# Designing a minibinder against a Pasteurellaceae DUF3158 domain-containing protein

Target sequence: MKIHTLIPEAMYRDFAAKHNINGLMRNFFGELSSAEEIKLLLAQIRTARDGMTANYPTLVRNITDTLVGTLPLLLYRDASGSSAGAAYLRWRNLRNNKSGQSAWENIVGDTHYSYEVRKSMVQIEKERLVLNMQVAILTSIMRQLSDCAEKIEKIDVLFQGGE

Starting binder: DAEEILLIRAENFAYFLELLLEEMEDDDDDDDDDDDDEFIDEFLEIAEELLDDLEDLAKSGSPKARRLVRWYRRLLDIIRRRRRR

Here is the predicted structure of the unmutated complex.
């Protein structure tokens, strides 16, 4: 019996290495003394966040090409209403156009689907929740860095104008 | 199994597109604060990718794929017309 998963085995390891995630976190909790330094870190965090969401088409294909893909349930990228360009994986029920947690619950609770499909849905949902949390955290860091850099620039301008 | 999975998934999504069209025709007040244009664009992109796959399968002789291709072309034409209003 095969339990399908959303996240490919090496994805997080490859992501962490490619984007130097440990280094980015050390820099974020380091001495950030200029707007330029903060903007550089912002650009690096944005690149990492975009690198994570660039996986979405692969992640969706990983499950739609299995028996999970025969469910009347769509996993899709949702960028509506997002701040700072974030996009999240979300469910939509293809029978009633409802979305979010209730769309998923209506399908996984239906016991006429096989144990393999239902258990795969549980695993995929847990992975989706963690991935969405990670993207949300990166996006929040981006917003905070942007806000702080803007405030520091205003301080610098005020200082210069007072000369 | 890949062929059968595609056909089932495409059929499920075609029924969803018809539901979407019905909701677009609904004169009820829109209580949804979301901007549905962005969602519709994403769904149209999915439909176009499915149509491409269905067209390949139809060329290989699948009668069900040929029927789905006609259904998708009609649905996409209707949805695109509704959005131009």
């Amino acid at each position: 019996m095969k339990i399908h998963t959303l996240i490919p085995e090496a994805m997080y390891r490859d992501f962490a290495a490619k984007h130097n995630i440990n280094g980015l976190m050390r820099n974020f909790f380091g001495e950030l003394s200029s707007a330029e330094e903060i903007k550089l870190l912002l650009a690096q965090i944005r690149t990492a966040r975009d690198g994570m969401t660039a996986n979405y088409p692969t992640l969706v294909r990983n499950i739609t090409d299995t028996l999970v893909g025969t469910l009347p349930l769509l996993l899709y990228r949702d960028a509506s209403g997002s701040s700072a360009g974030a996009a999240y994986l979300r469910w939509r029920n293809l029978r009633n156009n409802k979305s979010g947690q209730s769309a998923w619950e209506n399908i996984v609770g239906d016991t006429h689907y096989s144990y393999e499909v239902r258990k795969s849905m549980v695993q995929i949902e847990k992975e989706r929740l963690v991935l969405n949390m990670q993207v949300a955290i990166l996006t929040s860091i981006m917003r905070q860095l942007s806000d702080c850099a803007e405030k520091i620039e205003k301080i610098d301008v005020l200082f210069q104008g007072g000369e | 199994d890949a062929e059968e999975i595609l056909l089932i998934r495409a059929e499920n999504f075609a029924y969803f597109l018809e539901l979407l069209l019905e909701e677009m025709e609904d004169d009820d007040d829109d209580d949804d604060d979301d901007d549905d244009d962005e969602f519709i664009d994403e769904f149209l992109e999915i439909a176009e990718e499915l149509l491409d796959d269905l067209e390949d399968l139809a060329k290989s002789g699948s009668p069900k794929a040929r029927r789905l291709v006609r259904w998708y072309r009609r649905l996409l034409d209707i949805i695109r017309r509704r959005r131009r209003r």

All structures and binding effects described here were predicted by computation, not measured.

## Candidate 1

The binder received E23D and E38L. In helix 1, E23 had hydrogen-bonded to target N97, while E38 in helix 2 had rested against target S80. The pair was predicted to be damaging, with no reliable binding pose. The shorter aspartate may have failed to reach N97, although leucine could equally have been responsible.

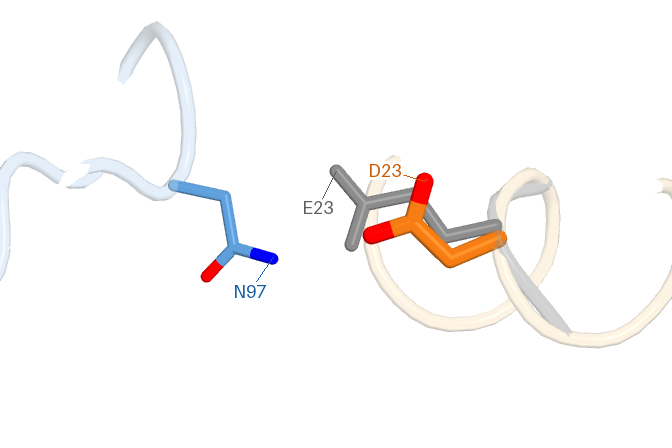
E23D near target N97, overlaid on the parent's pose, with the old side chain gray, the new one orange and the target blue. Each close-up shows one of several predicted models, with close polar atoms joined by dashes; a bond that most other predictions lack is treated as absent in the text.

## Candidate 2

N12Q and L19I both altered helix 1. N12 had hydrogen-bonded to the backbone of target T70, and L19 had lain against target N96 and N97. This candidate ranked worse and could not be placed with confidence. A longer amide might have misaligned the backbone bond, or isoleucine's branching might have fitted poorly.

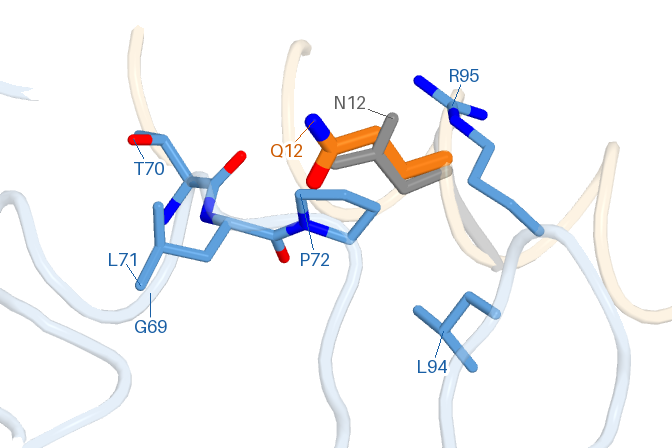
N12Q overlaid on the parent's pose, with target G69 to P72, L94 and R95.

## Candidate 3

Next came F13L, L19M and F39R. On the target, F13 had touched L94, L19 had touched N96 and N97, and F39 in helix 2 had covered Y76, D78 and S80. The result was a predicted loss. The pose was too uncertain to show which change mattered.

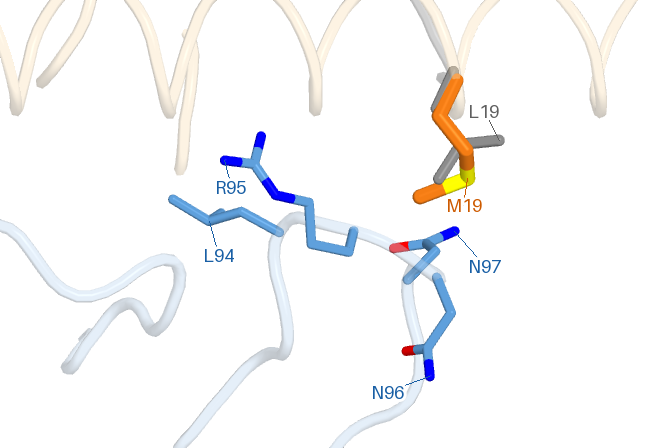
L19M overlaid on the parent's pose, beside target L94 to N97.

## Candidate 4

I5T was combined with F13Y and L19F. Early in helix 1, I5 had nestled against target D65, T66 and T70; F13 and L19 had met the target's loop at L94 to N97. The trio came out behind in the prediction, without a dependable pose. Threonine offers less nonpolar surface and the other replacements add bulk, so either could have spoiled the fit.

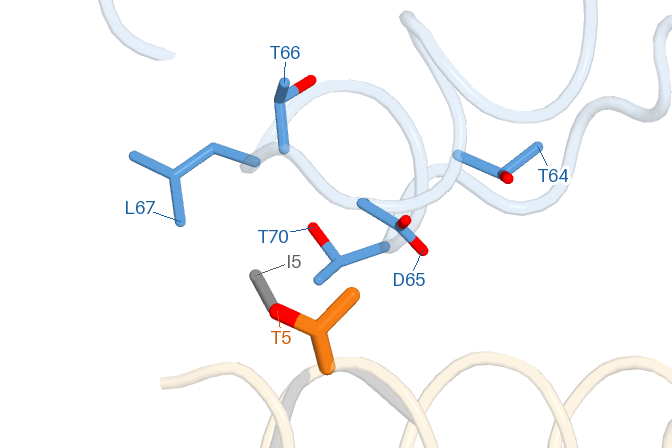
I5T overlaid on the parent's pose, beside target T64 to L67 and T70.

## Candidate 5

This candidate carried F13Q, L19N and E42M. F13 had contacted target L94, L19 target N96 and N97, and E42 in helix 2 had grazed target R77. The changes were predicted to be tolerated, and the parent stayed.

Both new amides only brushed the target, and binder F16 lost some contacts. However, M42 settled against target Y76 and binder D35 hydrogen-bonded to target S80, perhaps compensating.

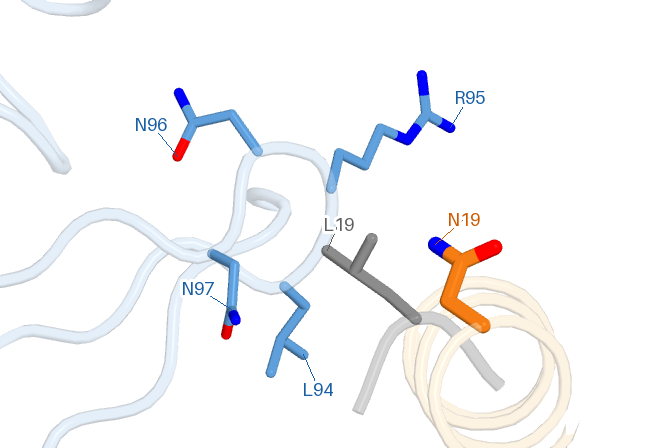
L19N beside target L94 to N97.

## Candidate 6

N12D, L19A and F39M replaced the residues facing the target's T70 backbone, N96/N97 and Y76/D78/S80, respectively. The candidate was inferior by the score, and its placement was unreliable. Aspartate lacks asparagine's hydrogen-bond donor and alanine offers little surface, but neither explanation was tested alone.

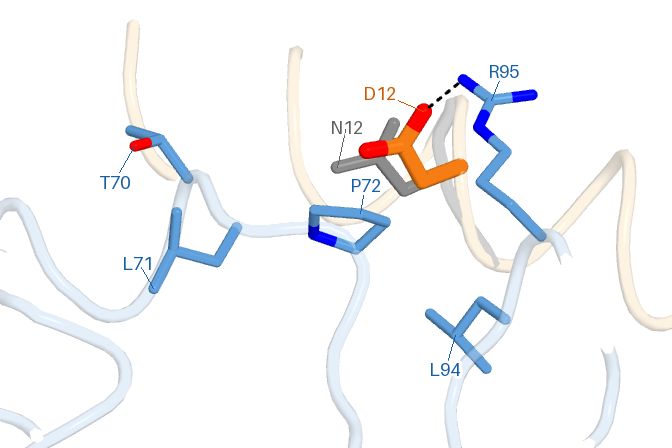
N12D with target T70 to P72, L94 and R95.

## Candidate 7

N12H changed the partner of the target's T70 backbone, and F39R replaced the ring over target Y76, D78 and S80. The pair ranked level with the parent and was not adopted.

H12 kept the backbone bond and also touched target P72. R39 stayed against Y76, formed a salt bridge with D78 and hydrogen-bonded to S80. It also approached target R90 and R92, whose positive charges may have offset those gains.

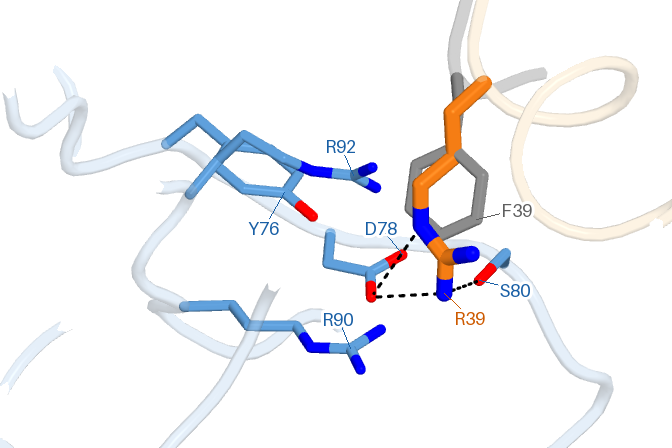
F39R among target Y76, D78, S80, R90 and R92.

## Candidate 8

F13W, L19F and E38Y enlarged side chains that had contacted target L94, N96/N97 and S80, respectively. They were predicted to be damaging, and no convincing pose emerged. Crowding by the larger rings was a possible cause.

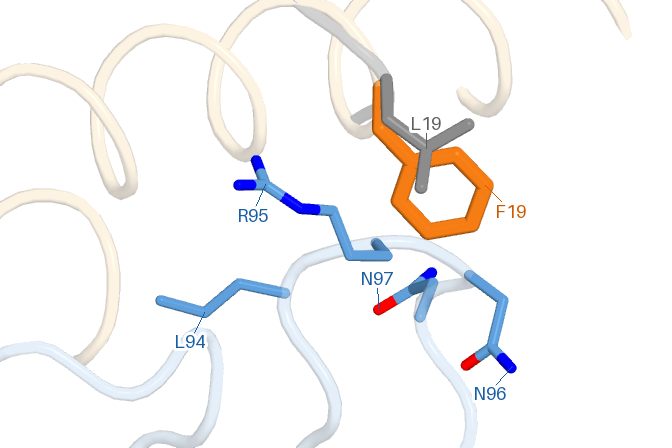
L19F overlaid on the parent's pose, beside target L94 to N97.

## Candidate 9

Here F16D accompanied E38L. F16 in helix 1 had lain against target R92, L94 and N97, and E38 against target S80. The candidate ranked worse, with an uncertain pose. Replacing a broad ring with a small acid plausibly removed useful packing, though E38L had also appeared in the lower-ranked candidate 1.

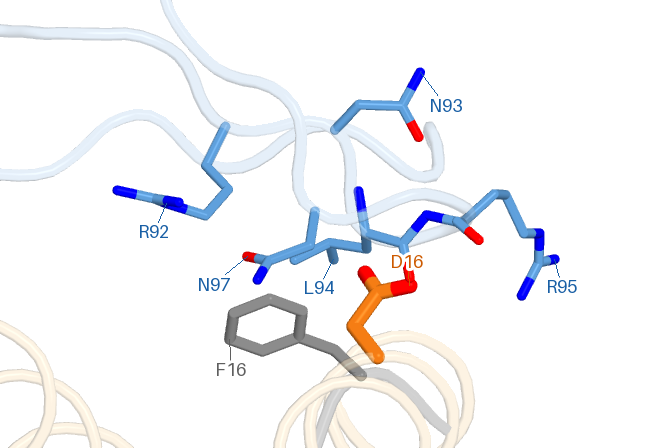
F16D overlaid on the parent's pose, with target R92 to R95 and N97.

## Candidate 10

The changes were I5Y, D34N and F43Q. I5 had touched target D65, T66 and T70, loop residue D34 had no lasting contact, and F43 in helix 2 had met target L74 and R92. A predicted loss followed, without a trustworthy pose. Tyrosine may have been too bulky, or glutamine too polar for L74.

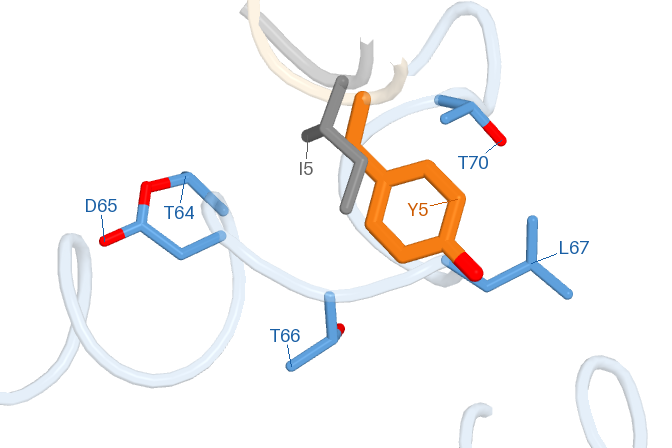
I5Y beside target T64 to L67 and T70.

## Candidate 11

N12H was joined by E23Q and R83M. N12 had bonded to the target's T70 backbone and E23 to target N97; R83 in helix 3 had no steady contact. This set was predicted to be advantageous and became the parent.

H12 again kept its bond and added target P72, its ring presumably suiting the proline surface. Q23 still bonded to N97, M83 made no steady contact, and binder F39 slipped off target S80. Since N12H had also featured in a tie, it could not take sole credit.

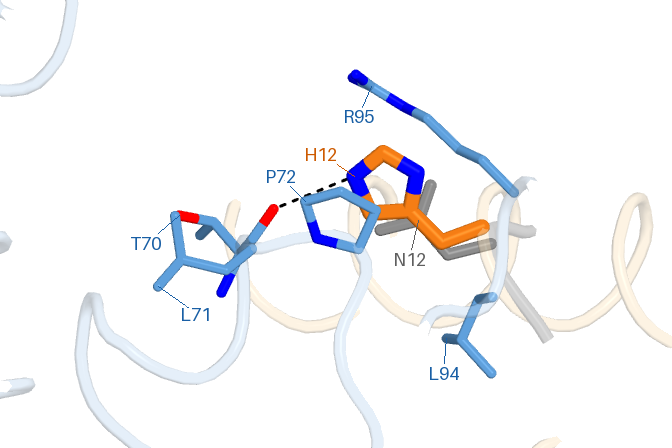
N12H with target T70 to P72, L94 and R95.

## Candidate 12

E4M and E38S each removed an acid. E4 in helix 1 had made no stable contact, and E38 by then only skimmed target S80. The pair came out ahead in the prediction and was carried forward. M4 lightly touched target L67 and S38 lightly touched S80, too little to explain the improvement.

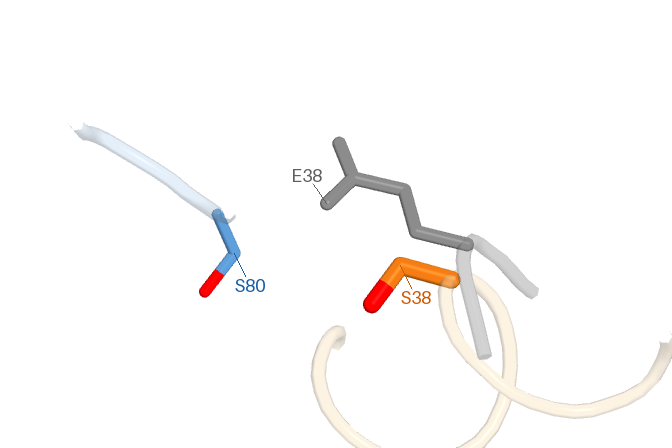
E38S beside target S80.

## Candidate 13

L19I and F39R were combined with I78E. L19 had faced target N96 and N97, F39 target Y76, D78 and S80, and I78 in helix 3 had no regular target partner. The combination was inferior by the score.

I19 shifted to target R95 and N97. R39 again paired with D78 and S80 while lying near target R90 and R92. E78 made no steady contact, but a charge there might have disturbed the binder's own packing.

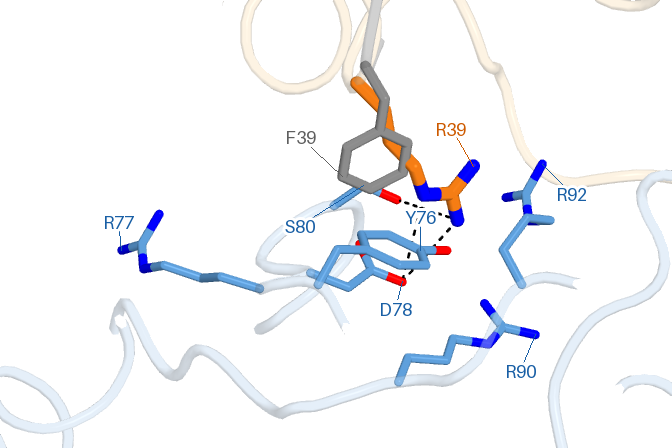
F39R with target Y76 to D78, S80, R90 and R92.

## Candidate 14

This candidate introduced I5T, D35G and I46Q. I5 had contacted target D65, T66 and T70, loop residue D35 had no persistent contact, and I46 in helix 2 had leaned on target L74. It ranked worse.

T5 retained only T70, and binder H12 lost target P72; G35 remained unengaged. Q46 kept L74 and hydrogen-bonded to the backbone of target L75. That bond and some extra packing elsewhere apparently did not make up for the losses.

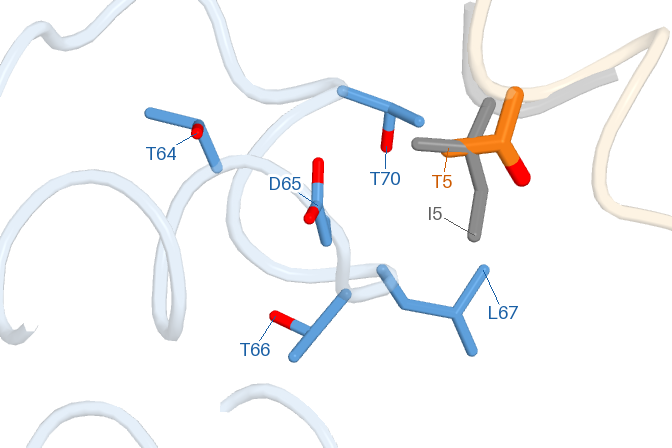
I5T beside target T64 to L67 and T70.

## Candidate 15

I5A, H12N and F39I all shrank side chains. On the target, I5 had met D65, T66 and T70, H12 the T70 backbone and P72, and F39 Y76, D78 and S80. The prediction put this candidate behind the parent.

A5 hardly reached T70, N12 kept the hydrogen bond but lost P72, and I39 touched only S80. Binder D35 took over D36's salt bridge to target R92. The reduced coverage was the likely cost.

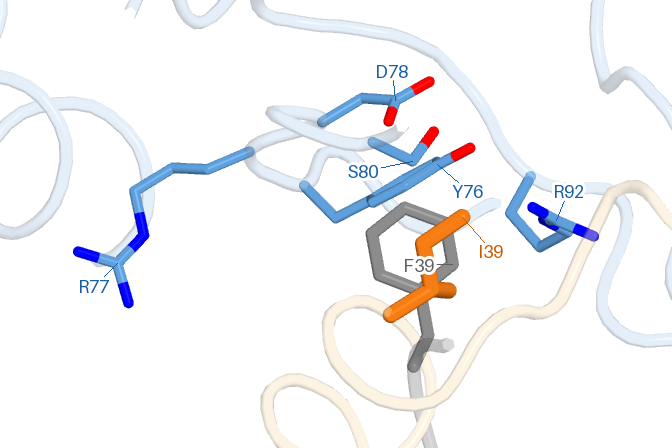
F39I with target Y76 to D78, S80 and R92.

## Candidate 16

I8V came with E45W and L50T. I8 in helix 1 had rested on target T70, while E45 and L50 in helix 2 had no steady contacts. A predicted gain made this the new parent.

V8 still touched T70, T50 stayed unengaged, and W45 reached target P57. Binder F39 moved from target D78 toward L74 and R92, E42 met target R77, and F16 and F43 lost target R92. Tryptophan against proline, or this rearrangement, may have helped.

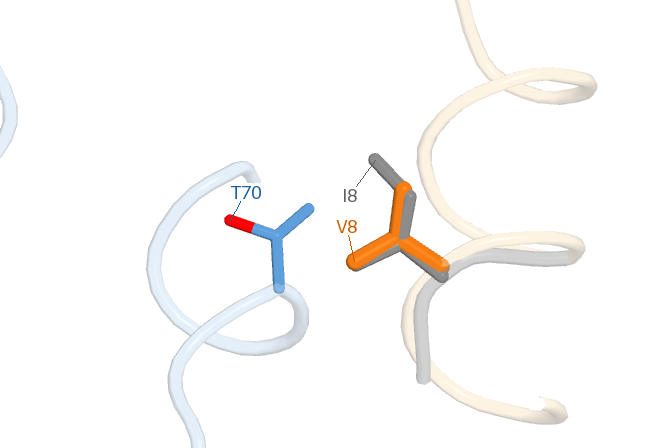
I8V beside target T70.

## Candidate 17

F39R was paired with W71Q. F39 had now been lying against target L74, Y76 and R92; W71 in helix 3 had no consistent target contact. The pair was superior by the score and became the parent.

R39 touched Y76 and R92, bridged to target D78 and hydrogen-bonded to target S80, while Q71 made no steady contact. Binder H12 gained target L71 and Y15 gained target R95, though D36 lost its bridge to R92. Unlike in candidates 7 and 13, target R90 was not close to R39, which may have eased repulsion. W71Q could also have contributed.

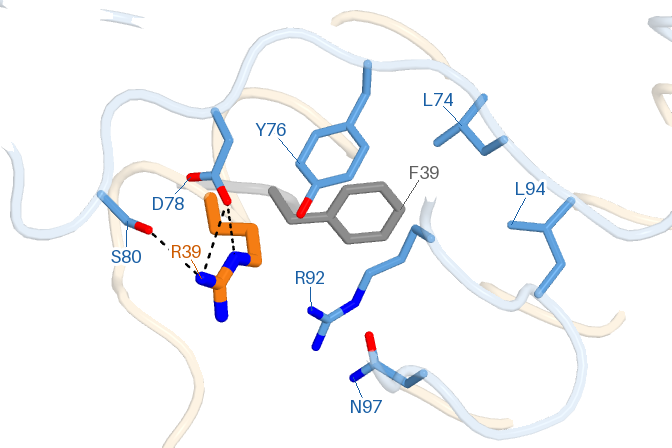
F39R with target L74, Y76, D78, S80, R92, L94 and N97.

## Candidate 18

F13L, Y15N and D26A all lay in helix 1. F13 had touched target L94, Y15 target R95, and D26 nothing consistently. The prediction was essentially unchanged, so the parent was retained.

L13 only grazed L94, and neither N15 nor A26 held a contact. Binder H12 lost target L71, and Q23 lost a bond to the target's N96 backbone. The contacts did not explain why these losses were tolerated.

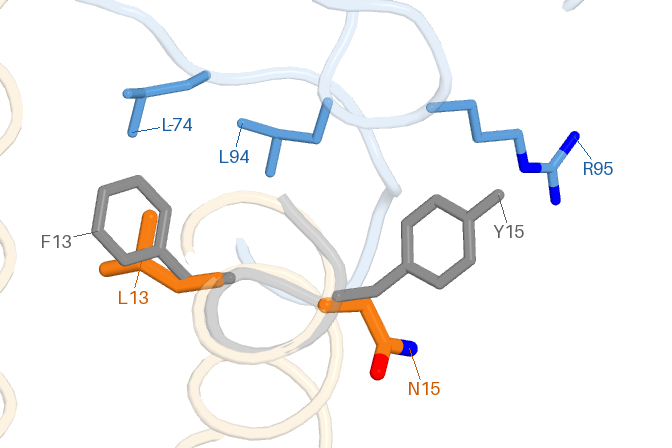
F13L and Y15N with target L74, L94 and R95.

## What the predictions favor

Candidate 17 was the best design, ranking far above the start with a confidently predicted interface. It carried E4M, I8V, N12H, E23Q, E38S, F39R, E45W, L50T, W71Q and R83M.

Final binder: DAEMILLVRAEHFAYFLELLLEQMEDDDDDDDDDDDDSRIDEFLWIAEETLDDLEDLAKSGSPKARRLVRQYRRLLDIIRRRMRR

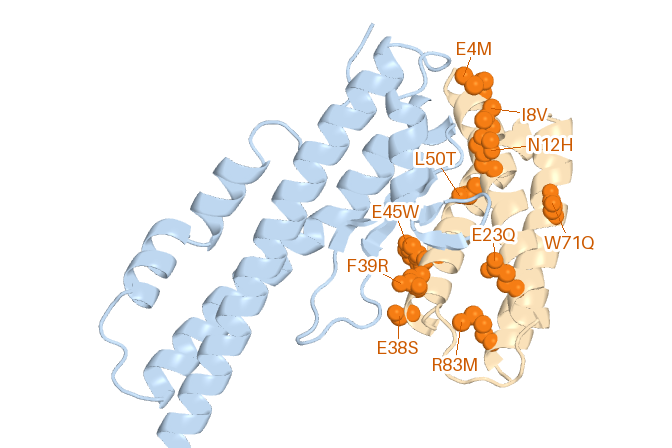
The final complex, with the target pale blue, the binder pale orange and side chains that differ from the start as orange spheres.

Because changes always came in groups, individual preferences remain inferences. On helix 1, the predictions favor isoleucine at 5 and a small aliphatic residue at 8 against target T70, with R9 bridging to target D65. Histidine at 12 bonds to the T70 backbone while covering target P72. F16, L19 and a polar residue long enough to reach from 23 meet the target's R92 to N97 stretch. Position 13 tolerated smaller residues in some combinations.

On helix 2, they favor nonpolar F43 and I46 against target L74. Arginine at 39 can pair with target D78 and S80, but its value depended on the accompanying changes. In the final model, binder D35, E42 and D53 also form salt bridges with target R92, R77 and R61, respectively.

The changes to avoid are those seen only in lower-ranked candidates: smaller or aromatic residues at 5, larger rings at 13, isoleucine or phenylalanine at 19, leucine or tyrosine at 38, and polar replacements at 16, 43 or 46.